Scientist: The target is an arrestin-like N-terminal domain-containing protein from the Terrabacteria group: MARADIRITLRDQPEGEDLLAFHPGEVVQGYVEILPHEDLQCRHVFARLRWQTEGRGDRDEGVGIEQDLFQGKLQSGLSRMFSFHLVVPDQPWSYAGHYVSIVWALEAMIDLPWSRDLRERMPVVIAPAWR

The starting nanobody, numbered sequentially, is: QVQLVESGGGSVQAGGSLRLSCAASGRTSSIDAMAWFRQAPGKERENVAVINLRTGRTYYAESVKGRFTISRDNAKNTVYLQMNSLKPEDTAVYYCAAFVFNGGDLNKPTTYNYWGQGTQVTVSS

Where does it sit?

Colleague: Across the target's strands. The binder's CDR1 meets target R11, CDR2 reaches D12, E33 and M81, and CDR3 runs alongside R80 to F84. All structures and outcomes here are computed, and none is measured.

Scientist: True or false: the first trial, Y59W+G103N+L106F, would cost the binder some predicted binding.

Colleague: False; it stays about level, so we keep the starting design. In CDR2, W59 trades tyrosine's hydrogen bond to target E33 for one to the S79 backbone. In CDR3, N103 bonds to target H85 instead of S83, while F106 keeps its backbone bond to target M81 and adds contact with Y31 and S83. Gains and losses may cancel.

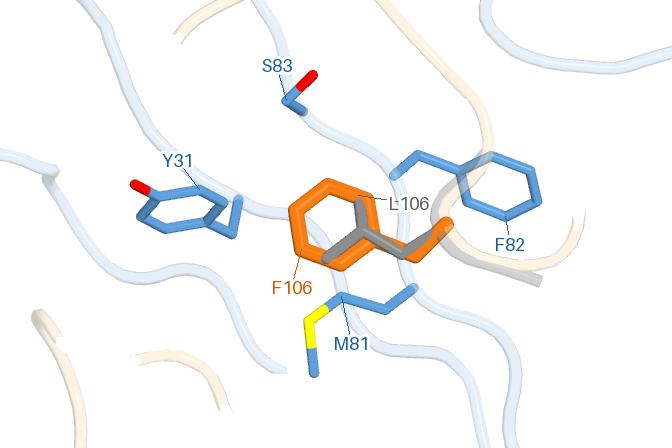
L106F beside target Y31, M81, F82 and S83, with the old side chain gray, the new one orange and the target's residues blue. Dashes in these pictures mark polar contacts in a single prediction; the text counts only contacts that most of the models share.

Scientist: Does R54Y+Y59K+G103L disrupt association?

Colleague: No, predicted association improves, making this the best design so far. Binder R54 paired with target D12 but crowded the positive R11. Tyrosine rests against R11 and bonds to the D12 backbone, plausibly relieving repulsion. K59 loses target E33 but still touches S79 and M81, and L103 adds nonpolar contact with target F84 and H85. No edit can take sole credit.

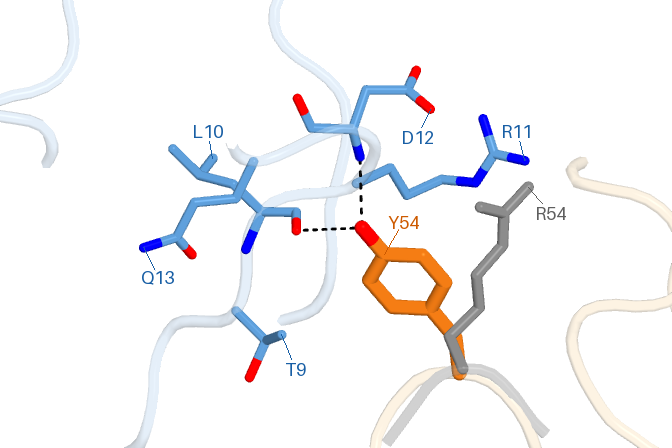
R54Y beside target R11 and D12.

Scientist: Should I prioritize L106M on that new design?

Colleague: No, predicted binding falls sharply, with no reliable placement. Binder L106 lay against target Y31 and M81 and shared a backbone hydrogen bond with M81. Methionine is also hydrophobic, but may be too flexible to brace that pairing.

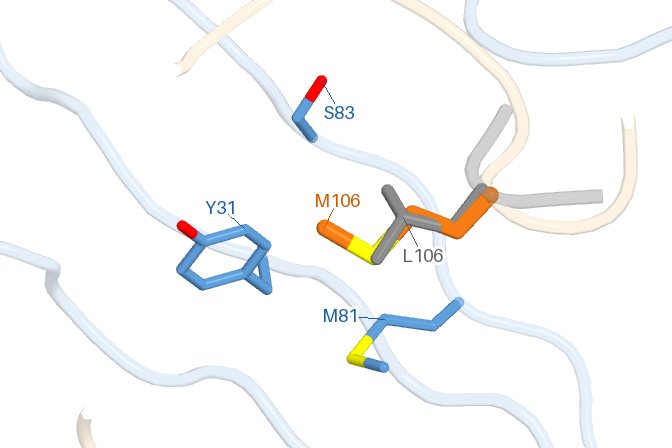
L106M near target Y31, M81 and S83.

Scientist: True or false: L106G would boost affinity.

Colleague: False; predicted affinity drops steeply, and the pose is uncertain. Glycine removes the side chain covering target M81 and loosens the backbone. Since phenylalanine was tolerated in the first combination, this position probably needs well-shaped bulk.

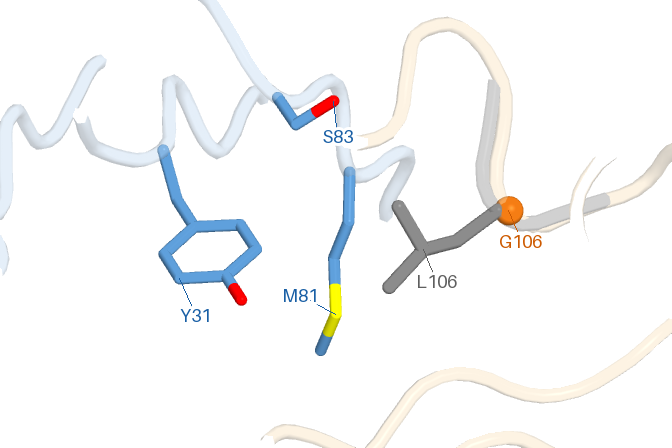
L106G overlaid on the earlier pose, near target Y31, M81 and S83.

Scientist: Label K59Y+F101Q+D105Q as gain, loss or neutral.

Colleague: A large predicted loss, without a dependable complex. In CDR3, F101 covered target R11, Q29, G30, Y31 and S83, and D105 formed a salt bridge with R80. The glutamines remove a ring and a charge, likelier culprits than restoring the original Y59.

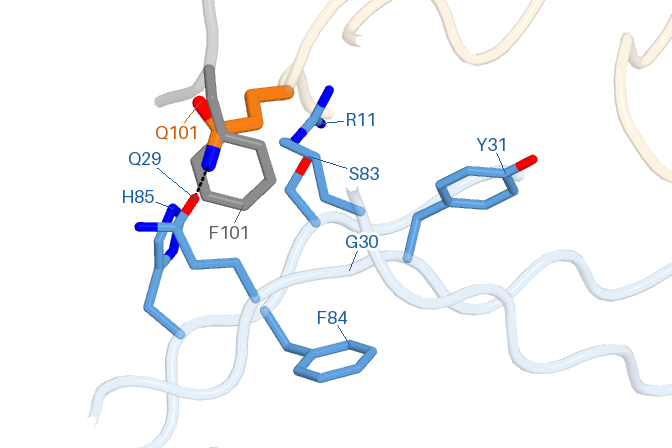
F101Q near target R11, Q29, G30, Y31 and S83.

Scientist: True or false: R57D+K59Y+G104Q would cost binding.

Colleague: True, much predicted binding is lost, and docking is unresolved. Binder R57 paired with target E33, despite the nearby positive R7; aspartate could repel E33. Binder G104 hydrogen-bonded through its backbone to target S83, where a side chain may not fit.

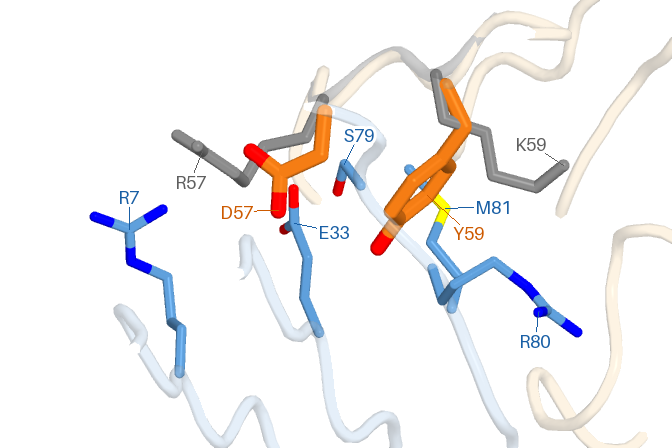
R57D+K59Y overlaid on the earlier pose, near target R7, E33, S79 and M81.

Scientist: Does R57L+F101Y+D105G disrupt association?

Colleague: Yes, severely, in the prediction, which settles on no clear arrangement. The binder gives up the charges that paired with target E33 and R80. That could be enough, so whether position 101 accepts a hydroxyl remains open.

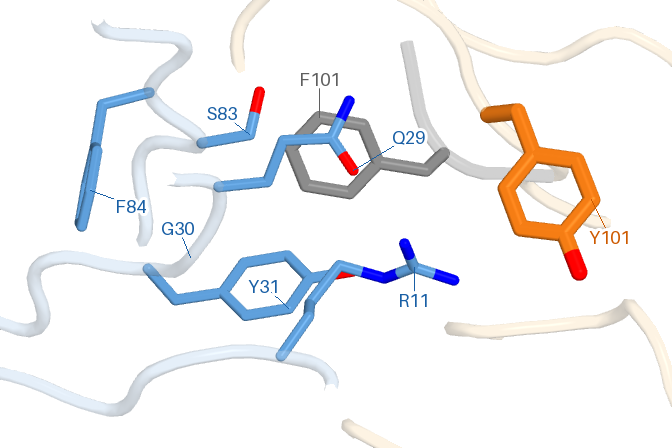
F101Y overlaid on the earlier pose, near target R11, Q29, G30, Y31 and S83.

Scientist: Should I prioritize R57D+F99L+N107G?

Colleague: No, expected binding plunges, leaving the pose in doubt. Besides reversing the charge facing target E33, this removes the binder's F99 ring from target Y31 and its N107 side chain from R80. Their shares can't be separated.

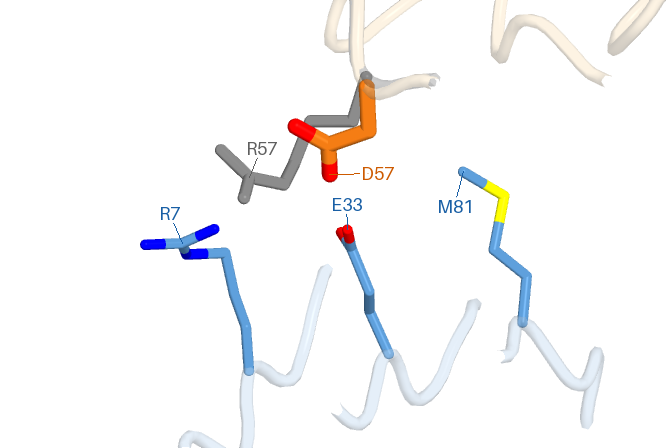
R57D overlaid on the earlier pose, near target R7, E33 and M81.

Scientist: True or false: D105E would boost affinity.

Colleague: False; computed affinity goes far down, with no trustworthy placement. Binder D105 paired with target R80 while touching F82. Glutamate keeps the charge but adds a carbon, suggesting that reach matters here.

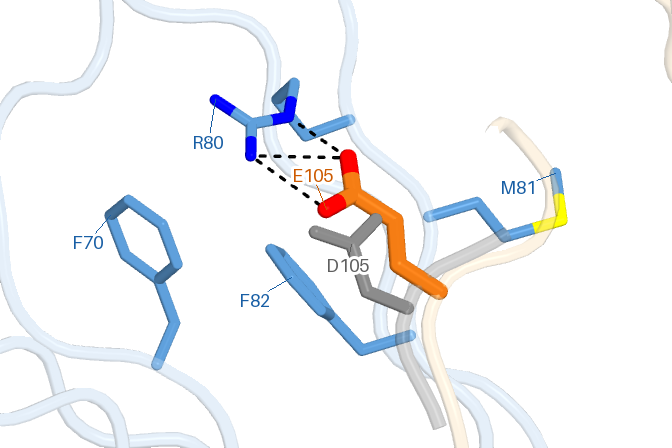
D105E near target R80 and F82.

Scientist: How would you label R57Y+F101L+L106V?

Colleague: A heavy predicted loss, with the geometry uncertain. The binder loses its charge opposite target E33, its flat ring over G30 and Y31, and some reach toward M81. Smaller hydrophobic residues may leave gaps, though no edit is isolated.

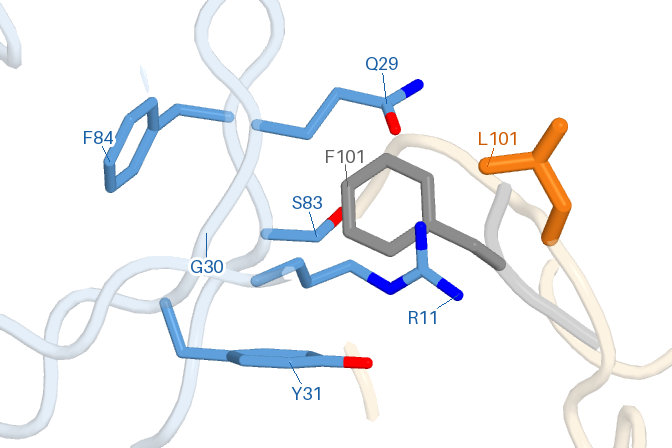
F101L overlaid on the earlier pose, near target R11, Q29, G30, Y31 and S83.

Scientist: True or false: Y54D+F99R+F101T would cost binding.

Colleague: True, predicted binding collapses and no convincing complex emerges. The binder's aromatic rings around target R11 and Y31 give way to polar groups. D54 might attract R11, but could also repel the target's D12.

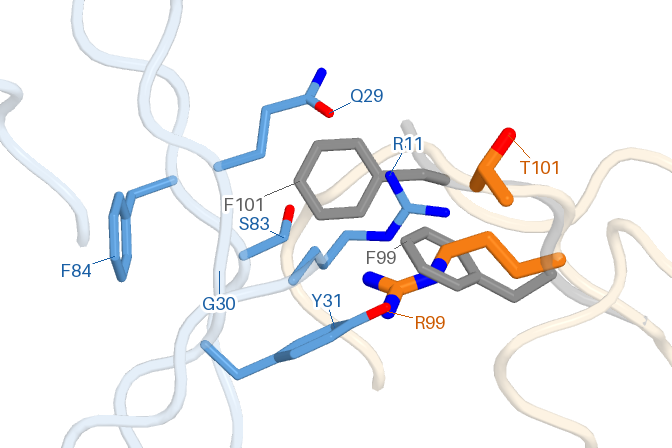
F101T+F99R overlaid on the earlier pose, near target R11, G30 and Y31.

Scientist: Does D32E disrupt association?

Colleague: No, predicted association is strongly promoted, and this becomes the best design so far. The CDR1 glutamate keeps aspartate's salt bridge to target R11 and hydrogen bond to Y31. Elsewhere, binder V50 now touches target M81, N52 bonds to E33, and Y54 meets Y31. The longer side chain may let CDR2 settle more closely.

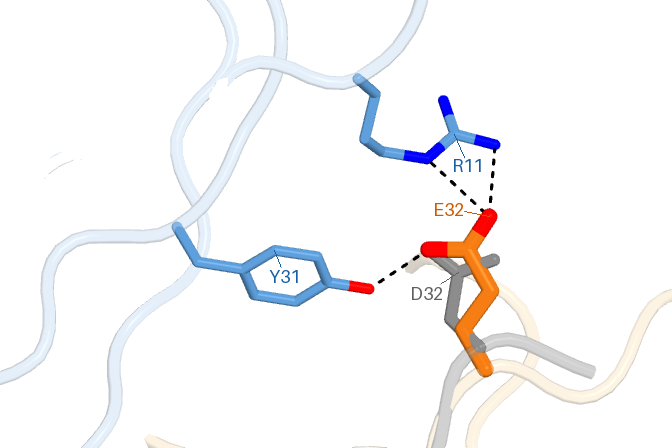
D32E beside target R11 and Y31.

Scientist: With E32 carried forward, should I prioritize Y54L+L103W+G104A?

Colleague: No, modelled binding falls a long way, and the orientation is unclear. Leucine replaces the binder's ring against target T9, R11 and Y31. Tryptophan may be too big beside target F84 and H85, and alanine may crowd the backbone pairing with S83.

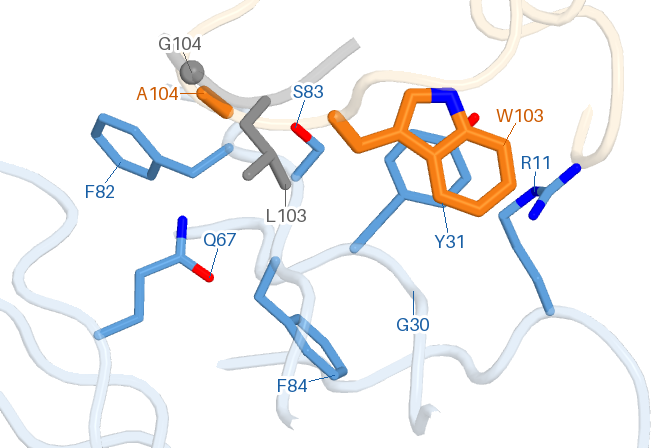
L103W+G104A overlaid on the earlier pose, near target F82, S83 and F84.

Scientist: True or false: S30I+K59Y+N107S would boost affinity.

Colleague: False; predicted affinity is much lower. Binder position 30 makes no lasting contact either way. Y59 regains its hydrogen bond to target E33, and S107 bonds to R80, which asparagine only touched. However, binder V50 leaves target M81, and Y54 loses R11 and D12. New local bonds may come at the expense of the wider fit.

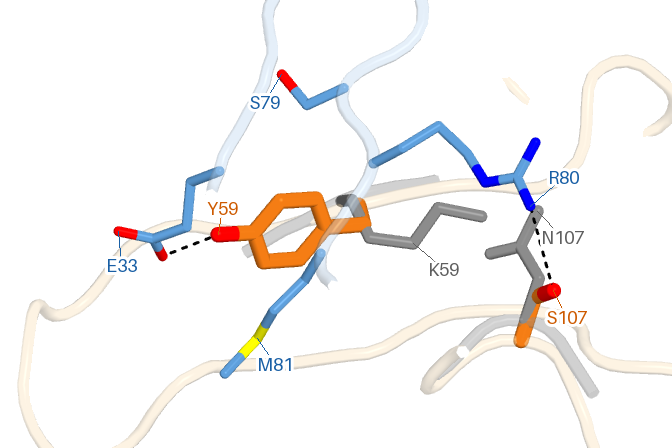
K59Y+N107S beside target E33, S79, R80 and M81.

Scientist: Is N52S+R57W+D105F a gain, a loss or neutral?

Colleague: A major predicted loss, with no well-defined pose. Binder N52 and R57 both engaged target E33, and D105 paired with R80. Serine may fall short, and neither aromatic replacement can form a salt bridge.

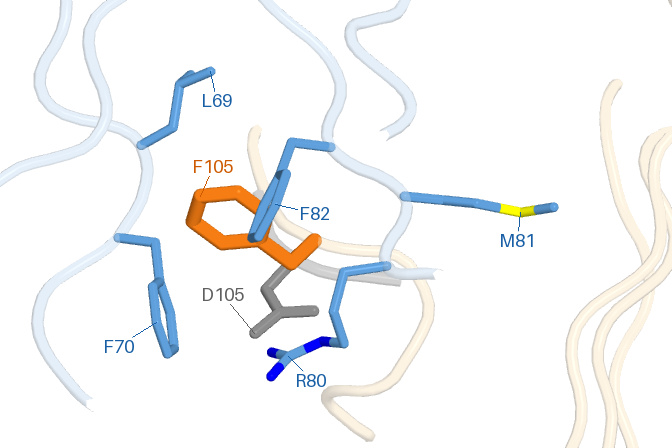
D105F overlaid on the earlier pose, near target F70, R80 and F82.

Scientist: True or false: E32P+N52R+L106V would cost binding.

Colleague: True, the predicted cost is large and the placement unreliable. Proline cannot reproduce glutamate's bonds to target R11 and Y31. Arginine may overfill the space by target E33 and M81, while valine offers M81 and F82 less surface.

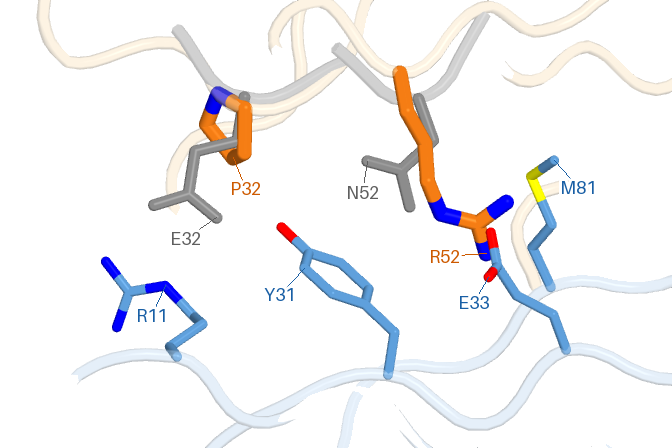
N52R+E32P overlaid on the earlier pose, near target R11, Y31, E33 and M81.

Scientist: Which design is best overall?

Colleague: The one carrying D32E+R54Y+Y59K+G103L, with a confidently modelled interface and far better predicted binding than the start: QVQLVESGGGSVQAGGSLRLSCAASGRTSSIEAMAWFRQAPGKERENVAVINLYTGRTKYAESVKGRFTISRDNAKNTVYLQMNSLKPEDTAVYYCAAFVFNLGDLNKPTTYNYWGQGTQVTVSS

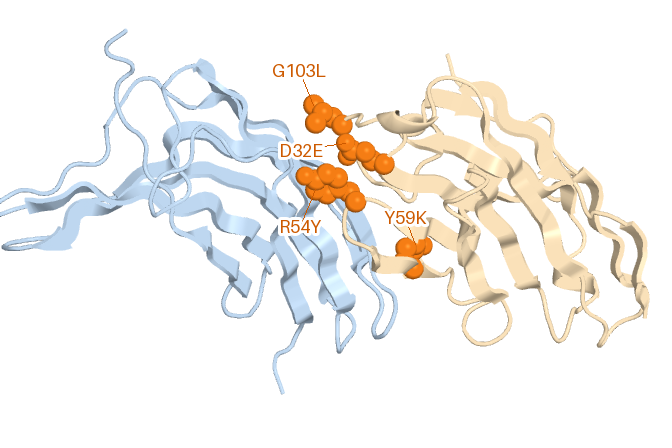
The final complex, with the target pale blue, the binder pale orange and the changed side chains as orange spheres.

Scientist: So what does this target want from a binder?

Colleague: The predictions favor acids of the right length: glutamate at binder position 32 for target R11, and aspartate at 105 for R80. They also favor leucine at 106 against target M81. These preferences rest on single edits.

Less certainly, combined edits point to binder Y54, F99 and F101 as aromatic cover around target R11 and Y31, N52 and R57 facing E33, K59 by S79 and M81, L103 against F84 and H85, and G104 pairing with the S83 backbone. Avoid stripping those rings or salt bridges, making 106 smaller or more flexible, and assuming that a conservative substitution is harmless.